# Redesigning a nanobody against a bacterial DUF4031 protein, one trial at a time

The target is a DUF4031 domain-containing protein from Bacteria.

Target sequence: MKPLNRKPRLTYYCDKNRHLVCTPYSRENLDKMADRLGIGRHWFHKHHYDIPARRIGEIMNKCTIVSSKDIVRIIRNEYE

Starting nanobody, numbered straight along the chain rather than by an antibody scheme: EVQLVESGGGLVQAGGSLRLSCVASGITIKNLPLAWYRQPPGNERDWVATIVKRYQVYADSVKGRFTVSRDNAKNTLYLQMNSLEPEDTATYYCWDDSNKIWGQGTLVTVSS

Predicted structure:
Amino acid sequence: MKPLNRKPRLTYYCDKNRHLVCTPYSRENLDKMADRLGIGRHWFHKHHYDIPARRIGEIMNKCTIVSSKDIVRIIRNEYE
Amino acid sequence: EVQLVESGGGLVQAGGSLRLSCVASGITIKNLPLAWYRQPPGNERDWVATIVKRYQVYADSVKGRFTVSRDNAKNTLYLQMNSLEPEDTATYYCWDDSNKIWGQGTLVTVSS
Repeated sequence: MKPLNRKPRLTYYCDKNRHLVCTPYSRENLDKMADRLGIGRHWFHKHHYDIPARRIGEIMNKCTIVSSKDIVRIIRNEYE
Repeated sequence: EVQLVESGGGLVQAGGSLRLSCVASGITIKNLPLAWYRQPPGNERDWVATIVKRYQVYADSVKGRFTVSRDNAKNTLYLQMNSLEPEDTATYYCWDDSNKIWGQGTLVTVSS
């Protein structure tokens, strides 16, 4: 019997310092986001991924661009 | 054929200003993420600035001095460079990340 639930869609967020996160926020979802975007694990730094400089345009175009304060709120599961 | 052609480079004294242009043909730049890079003599190409949607993102070394913008009617990307320093000497390139196309470059030389 297949699972009936679909995973929530990930929403990607970044700021002007090339910090990349997603909601729902979790390490598992950050890694899924990175896999979907083709970003290697070495770009992970503490609580977020960094966007490689050469791919800023491509990746930020797929993100909702927010403030650095909002990135912190997303990491804390306090963003709405 | 998609082409990006930079212009506006030249020799300028430290503290001066230049505006670079990157004219696109074969594509419409509206809504495209576009970037400026620079290659100092004998060094690798370094990222300078990116414009994506309505947002501009800058390398730390140029924040507050450089401004990236676009004019959709002229299909042109600009880089306004103020308070130029000798360390800004480089060949400047525009980059279209979507089509993976570089321009041919324009040389900026900043003298003390």

Everything below, structures and outcomes alike, is computed by a structural model and not measured: plausible, but unverified.

## 1. Lys53 to Leu, Asp97 to His

Lys53 sits in CDR2 of the binder. Its side chain hydrogen-bonds to the backbone of the target's Asn61 and Cys63, and it also lies against Asn61. Asp97, in CDR3, hydrogen-bonds to the backbone of the target's Glu58, although the two acidic side chains are close enough to repel. This trial replaces both binder residues.

Set against the parent, the Leu53/His97 variant is predicted to be a far weaker binder, so the parent stays. The model finds no reliable placement for either new side chain. A likely reason is that Leu cannot form the hydrogen bonds Lys53 makes, though the pair doesn't show how much His97 contributes.

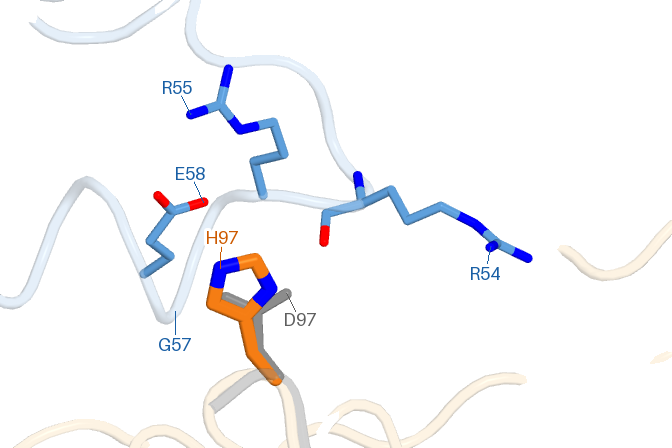
Asp97 to His near the target's Arg54, Arg55, Gly57 and Glu58, with the variant laid onto the earlier pose; the old side chain is gray, the new one orange and the target's residues blue. The close-ups each come from a single predicted structure, whose polar contacts are dashed; some don't hold up in repeat predictions, and the text doesn't count them.

## 2. Thr50 to Leu, Tyr55 to Gly, Asp97 to Arg

Three binder positions change. Thr50, in CDR2, rests against the target's Ile56. Tyr55, further along the same loop, covers the target's Ile65. Asp97 is the CDR3 acid beside Glu58, and here its charge is reversed.

Due to these three substitutions, the interaction is expected to be badly undermined, and the parent is kept. None of the three has a dependable modelled position. Arg97 might look attractive beside an acidic Glu58, but any such benefit doesn't rescue the set. The plainest suspect is Gly55, which has no side chain to cover Ile65, though the trial can't separate it from the other two.

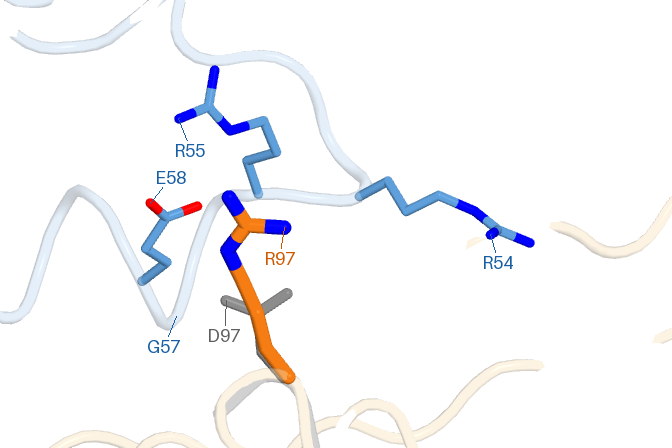
Asp97 to Arg, laid onto the earlier pose, with the target's Arg54, Arg55, Gly57 and Glu58.

## 3. Asn31 to Leu, Pro33 to Ser, Val57 to Tyr

Asn31 and Pro33 are in CDR1. Asn31 has no steady contact with the target, while Pro33 sits against the target's Gly57 and Asn61. Val57, at the far end of CDR2, nestles against the target's Lys16 and Met60. Tyr is a much larger replacement there.

Flagging Asn31 to Leu, Pro33 to Ser and Val57 to Tyr: probably much looser than the parent, by prediction, so none is carried forward. The model no longer gives a trustworthy interface at these positions. Tyr57 may simply be too bulky for a spot that holds Val, but the loss of Pro33 could matter as well.

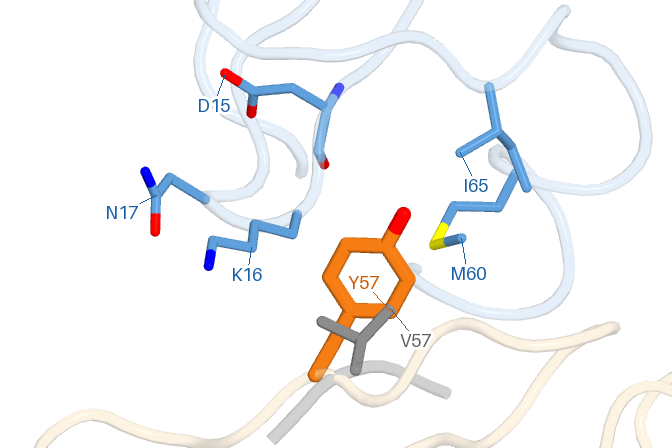
Val57 to Tyr, with the target's Asp15, Lys16, Asn17, Met60 and Ile65.

## 4. Tyr55 to Lys, Val57 to Ser

Both substitutions fall in the second half of CDR2. Tyr55 lies on the target's Ile65, and Val57 touches Lys16 and Met60. The variant puts a flexible positive charge at the first position and a small polar side chain at the second.

The predicted affinity conferred by Lys55 with Ser57 trails that of the parent by a wide margin, and the parent stands. Neither residue settles into a confident position. Both swaps give up nonpolar or aromatic surface next to Ile65 and Met60, which probably hurts, but their separate shares are unknown.

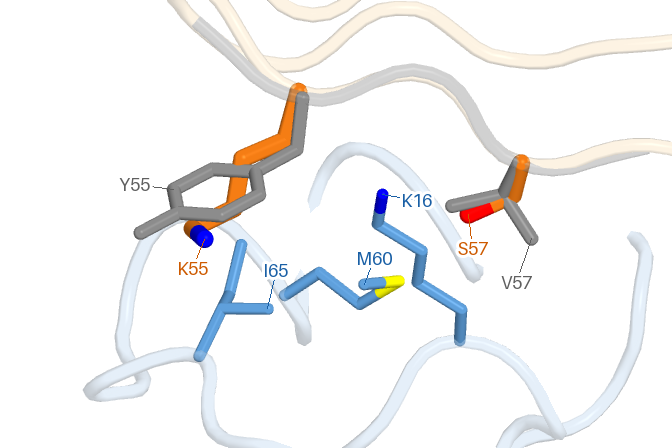
Val57 to Ser and Tyr55 to Lys, laid onto the earlier pose, with the target's Lys16, Met60 and Ile65.

## 5. Lys53 to Val, Val57 to Lys

Here a positive charge leaves one CDR2 position and arrives at another. Lys53 is the residue that hydrogen-bonds to the backbone of the target's Asn61 and Cys63. Val57 is the nonpolar residue against Lys16 and Met60.

Set against the parent, the Val53/Lys57 variant is modelled as a far weaker binder of the target and is dropped. No reliable contacts remain to be read at either position. Lys57 would bring a positive charge towards the target's Lys16, a likely source of repulsion, while Val53 cannot replace the lost hydrogen bonds. Either could contribute.

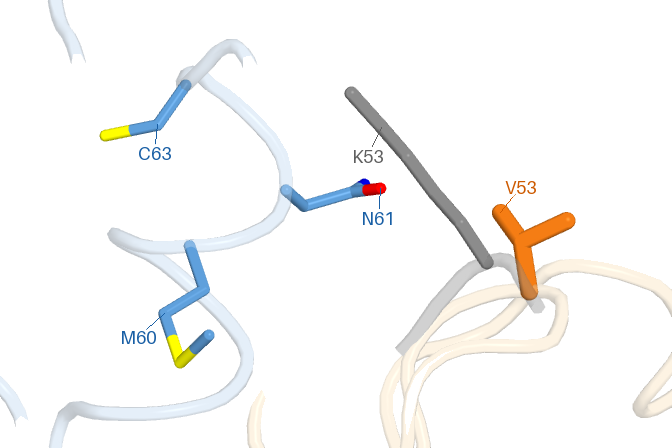
Lys53 to Val, laid onto the earlier pose, with the target's Met60, Asn61 and Cys63.

## 6. Pro33 to Ala, Val52 to Leu

These two are conservative on paper. Pro33 in CDR1 contacts the target's Gly57 and Asn61. Val52 in CDR2 contacts Met60 and Asn61. One side chain gets a little smaller, the other a little larger.

Due to Pro33 to Ala with Val52 to Leu, the interaction is predicted to be severely undermined, so the parent is unchanged. The model can't place either replacement with confidence. Both positions face Asn61, so a modest change in size may be enough to disturb a close fit. Which of the two matters more stays open.

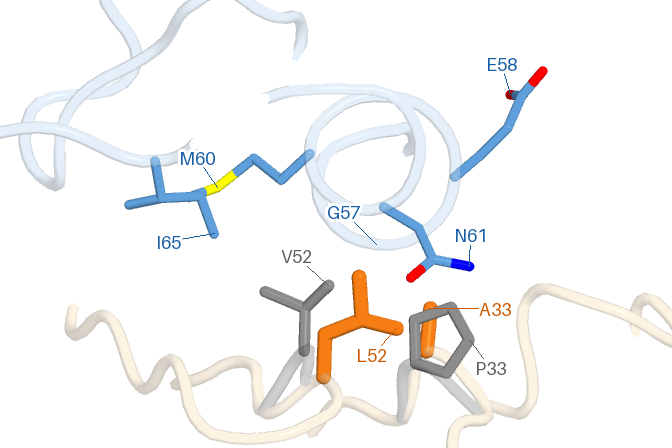
Val52 to Leu and Pro33 to Ala, laid onto the earlier pose, with the target's Gly57, Glu58, Met60, Asn61 and Ile65.

## 7. Lys53 to Leu, Asp97 to Trp

Leu appears at position 53 again, this time with a large aromatic residue at 97. The side chains being replaced are the Lys that hydrogen-bonds to the backbone of the target's Asn61 and Cys63, and the Asp that does the same with Glu58.

Flagging Lys53 to Leu with Asp97 to Trp: probably far looser than the parent, on the model's estimate, and not carried forward. No dependable pose emerges for either residue. Leu53 is common to this trial and the first, which fits the idea that position 53 needs hydrogen-bonding ability, but position 97 changes both times too.

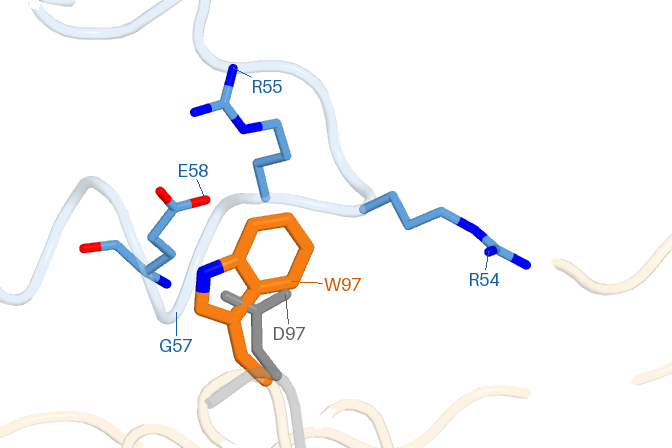
Asp97 to Trp, laid onto the earlier pose, with the target's Arg54, Arg55, Gly57 and Glu58.

## 8. Asn31 to Leu, Thr50 to Tyr, Asp97 to Val

Asn31 has no steady partner on the target. Thr50 is the small residue against the target's Ile56, now exchanged for a large aromatic one. Asp97 gives way to Val, which removes both its negative charge and its hydrogen bond to the Glu58 backbone.

The predicted affinity conferred by this trio trails that of the parent by a large margin, and the parent is retained. The modelled contacts at all three positions become unreliable. Tyr is much bigger than Thr, so crowding near Ile56 is a reasonable guess, though the trial doesn't isolate it.

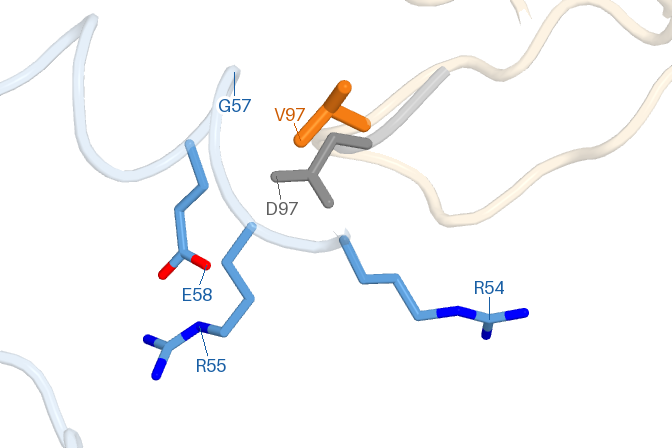
Asp97 to Val, laid onto the earlier pose, with the target's Arg54, Arg55, Gly57 and Glu58.

## 9. Tyr55 to His, Val57 to Ile

This trial returns to the end of CDR2. Tyr55 covers the target's Ile65, and Val57 touches Lys16 and Met60. His is a smaller ring than Tyr, and Ile is slightly larger than Val while staying nonpolar.

Set against the parent, the His55/Ile57 variant is predicted to be a stronger binder of the target, and it becomes the new parent. His55 keeps Ile65 and adds contact with Lys16, while Ile57 holds on to Lys16 and Met60. Elsewhere, the framework residue Trp47 loses its contact with the target's Ala53. Ile57 probably offers a little more nonpolar surface to Met60, but the gain belongs to the pair.

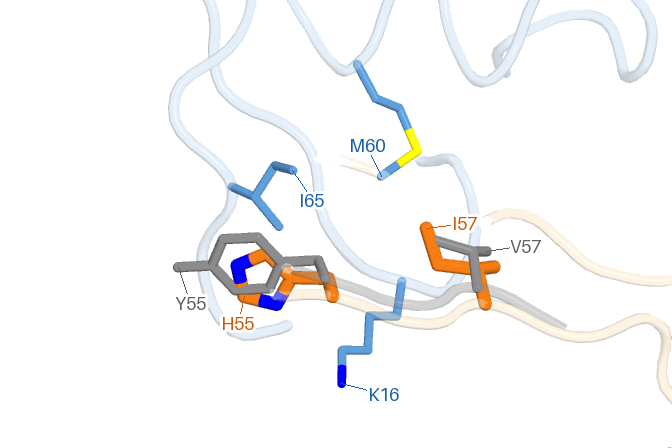
Val57 to Ile and Tyr55 to His, with the target's Lys16, Met60 and Ile65.

## 10. Thr50 to Val, Lys53 to Arg

Thr50 rests on the target's Ile56, and Val is similar in size but less polar. Lys53 hydrogen-bonds to the backbone of Asn61 and Cys63, and Arg keeps the positive charge with more hydrogen-bonding capacity.

Due to Thr50 to Val and Lys53 to Arg, the interaction is expected to be reinforced, so both are carried forward. Val50 still lies on Ile56. Arg53 keeps both backbone hydrogen bonds and gains one to the Asn61 side chain, and the backbone of the binder's Gln56 now hydrogen-bonds to the target's Lys16. Arg's extra hydrogen bonding is a likely contributor, though Val50 may share the credit.

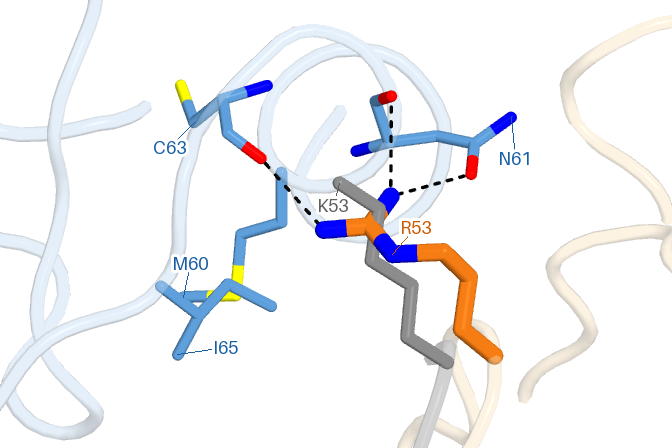
Lys53 to Arg, with the target's Met60, Asn61, Cys63 and Ile65.

## 11. Val52 to Leu, His55 to Leu

In the current parent, Val52 touches the target's Met60, Asn61 and Ile65, and His55 sits against Ile65. Both become Leu, so this stretch of CDR2 grows more nonpolar.

Flagging Val52 to Leu with His55 to Leu: probably much looser than the parent, according to the model, and the parent stays in place. Neither Leu has a confident position. Extra nonpolar character alone evidently doesn't help in the prediction. The added bulk at 52 may be poorly tolerated, but the loss of the His ring is an equally open explanation.

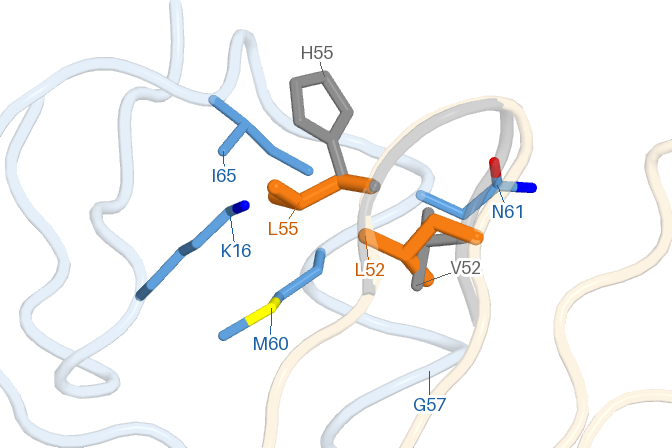
Val52 to Leu and His55 to Leu, laid onto the earlier pose, with the target's Lys16, Gly57, Met60, Asn61 and Ile65.

## 12. Arg53 to His, Ile57 to Val

Arg53 now hydrogen-bonds to the backbone of the target's Asn61 and Cys63 and to the Asn61 side chain. Ile57 lies on Lys16 and Met60. His is shorter than Arg, and Val57 is the residue the starting design carries.

The predicted affinity conferred by His53 with Val57 falls far short of the parent's, so neither is kept. This time the contacts can be read. His53 keeps its hydrogen bond to the Asn61 side chain but loses both to the backbone, while Val57 still touches Lys16 and Met60. The lost hydrogen bonds are the likelier cause, although the smaller Val57 may add to the deficit.

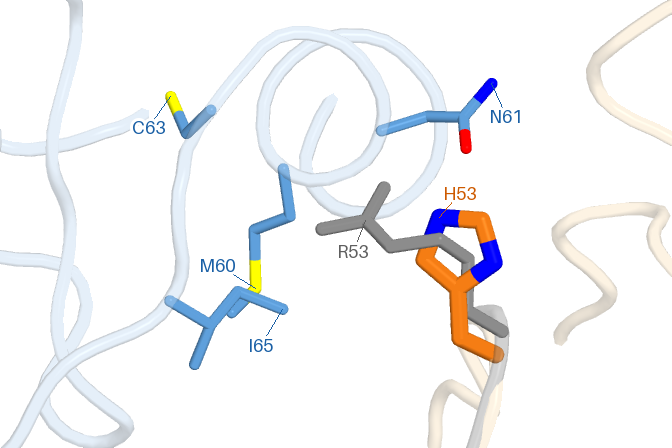
Arg53 to His, with the target's Met60, Asn61, Cys63 and Ile65.

## 13. Arg53 to Val, Asp97 to Glu

Arg53 is the hydrogen-bonding residue at Asn61 and Cys63. Asp97 still lies against the target's Glu58 with the two like charges close together, but its hydrogen bond to the Glu58 backbone is no longer seen in the current parent. Glu97 keeps the negative charge on a longer side chain.

Set against the parent, the Val53/Glu97 variant is computed to be a far weaker binder and goes no further. Neither position has a dependable pose. Val53 lacks Arg's hydrogen-bonding ability, and Glu97 does nothing to remove the like charge near Glu58. The trial leaves their shares unresolved.

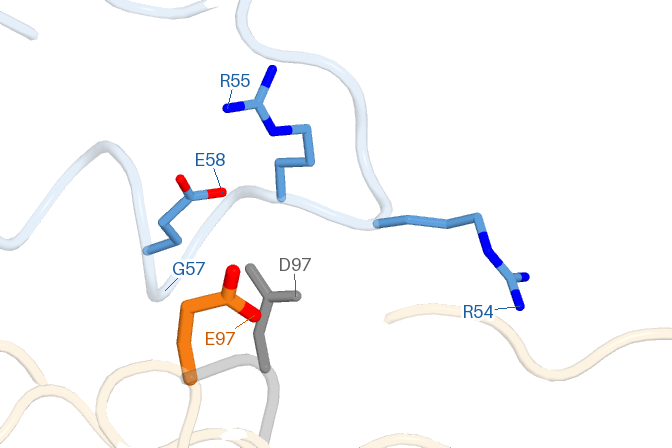
Asp97 to Glu, with the target's Arg54, Arg55, Gly57 and Glu58.

## 14. Arg54 to Glu, Gln56 to Glu, Asp97 to Thr

The binder's Arg54, in CDR2, has no steady contact with the target. Gln56 hydrogen-bonds to the target's Lys16 through its backbone, not its side chain. Asp97 sits against Glu58 with like charges close. The variant adds two acids in CDR2 and removes one from CDR3.

Due to these three substitutions, the interaction is predicted to be reinforced, and the variant becomes the parent. Glu54 still has no steady contact, and Glu56 keeps the backbone hydrogen bond. Thr97 touches both Gly57 and Glu58. Removing the negative charge beside Glu58 probably eases repulsion, but the trial can't assign the gain to Thr97 alone.

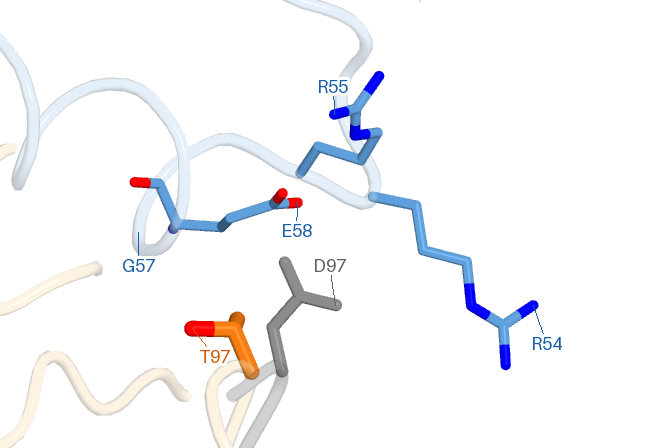
Asp97 to Thr, with the target's Arg54, Arg55, Gly57 and Glu58.

## 15. Ile29 to Leu, Ser98 to Thr, Lys100 to Asn

Ile29 is in CDR1, while Ser98 and Lys100 are in CDR3. None has a steady contact with the target. The first two swaps are mild, and the third removes a positive charge.

Flagging Ile29 to Leu, Ser98 to Thr and Lys100 to Asn: probably indistinguishable from the parent in predicted binding, so the parent remains. The new residues make no steady contacts either. Around them, the binder's Trp95 gains contact with the target's Arg54, while Trp47 loses Arg18 and Thr97 loses Glu58. Little net change is unsurprising for positions away from the contact surface.

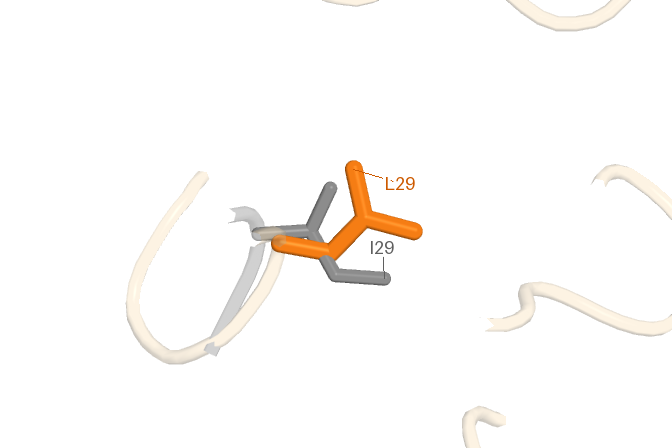
Ile29 to Leu, with no target residue close enough to be drawn.

## 16. Val50 to Trp, Val52 to Ile, Ile57 to Tyr

Three nonpolar CDR2 residues are enlarged together. Val50 lies on the target's Ile56, Val52 on Met60, Asn61 and Ile65, and Ile57 on Lys16 and Met60.

The affinity conferred by Trp50, Ile52 and Tyr57 is predicted to trail that of the parent by a wide margin, and the parent is kept. The model gives no reliable position for any of them. Too much bulk along a closely packed loop is the simplest inference, with the two aromatic residues adding the most, but the individual effects aren't separated.

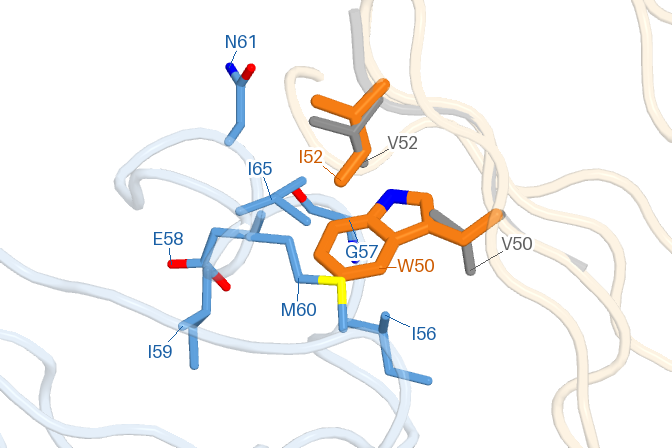
Val50 to Trp and Val52 to Ile, laid onto the earlier pose, with the target's Ile56, Gly57, Glu58, Ile59, Met60, Asn61 and Ile65.

## 17. Pro33 to Ser, Arg53 to Ile

Pro33 contacts the target's Gly57 and Asn61 from CDR1. Arg53 approaches Asn61 from CDR2, hydrogen-bonding to its side chain and to the backbone of Asn61 and Cys63. The variant changes both neighbors of Asn61.

Set against the parent, the Ser33/Ile53 variant is expected to be a far weaker binder of the target, so the parent stands. No confident contacts survive at either position. Ile53 cannot make Arg's hydrogen bonds, which is probably costly, but Ser33 may also play a part.

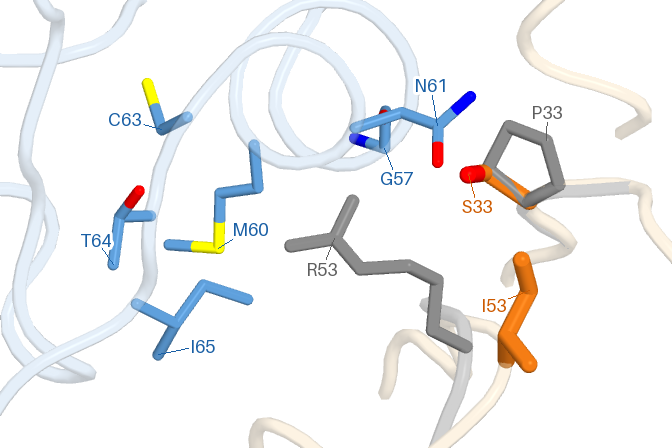
Arg53 to Ile and Pro33 to Ser, laid onto the earlier pose, with the target's Gly57, Met60, Asn61, Cys63, Thr64 and Ile65.

## 18. Ile29 to Leu, Ser98 to Thr

This is trial 15 without the Lys100 substitution. Ile29 and Ser98 have no steady contacts with the target in the parent.

Due to Ile29 to Leu and Ser98 to Thr, the interaction is predicted to be essentially undisturbed, and the parent is retained. Leu29 and Thr98 make no steady contacts of their own, consistent with two mild changes outside the interface.

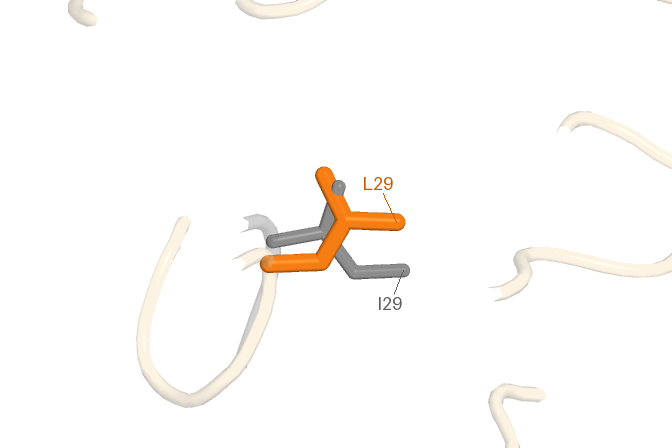
Ile29 to Leu, with no target residue close enough to be drawn.

## What this target wants from a binder

The overall best is the design from trial 14. It differs from the start by Thr50 to Val, Lys53 to Arg, Arg54 to Glu, Tyr55 to His, Gln56 to Glu, Val57 to Ile and Asp97 to Thr. It is predicted to bind far better than the start, through an interface modelled with moderate confidence.

Final sequence: EVQLVESGGGLVQAGGSLRLSCVASGITIKNLPLAWYRQPPGNERDWVAVIVREHEIYADSVKGRFTVSRDNAKNTLYLQMNSLEPEDTATYYCWDTSNKIWGQGTLVTVSS

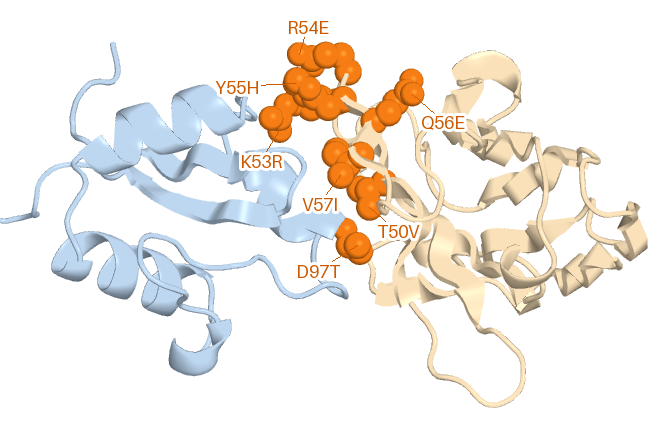
The whole final complex, with the target pale blue, the binder pale orange and the side chains that differ from the start as orange spheres.

The predictions favor a CDR2 that lies closely along the target's Ile56 to Ile65 stretch. Position 53 gives the most consistent lesson: Arg is favored, Lys serves in the start, and every trial with Leu, Val, Ile or His there fares far worse. A long, positively charged side chain that hydrogen-bonds around Asn61 and Cys63 seems to suit it, though each of those trials carries a second change.

Positions 50, 52 and 57 appear to want compact nonpolar residues: Val against Ile56, Val against Met60, Asn61 and Ile65, and Ile against Lys16 and Met60. Larger residues at 50 and 52 appear only in losing sets, as do Tyr, Ser and Lys at 57. At 55, His is favored beside Ile65, while Gly, Lys and Leu all come with losses.

Pro33 is best left alone, since both Ser and Ala accompany large losses. At 97, Thr is the one replacement in a winning set. Easing the like charge near Glu58 may help, but removing that charge isn't enough, because His, Arg, Trp and Val all sit in losing combinations. Positions 29 and 98 look neutral to mild changes, so they offer little leverage. What the predictions favor avoiding is bulk in the middle of CDR2, and the loss of hydrogen bonding at 53.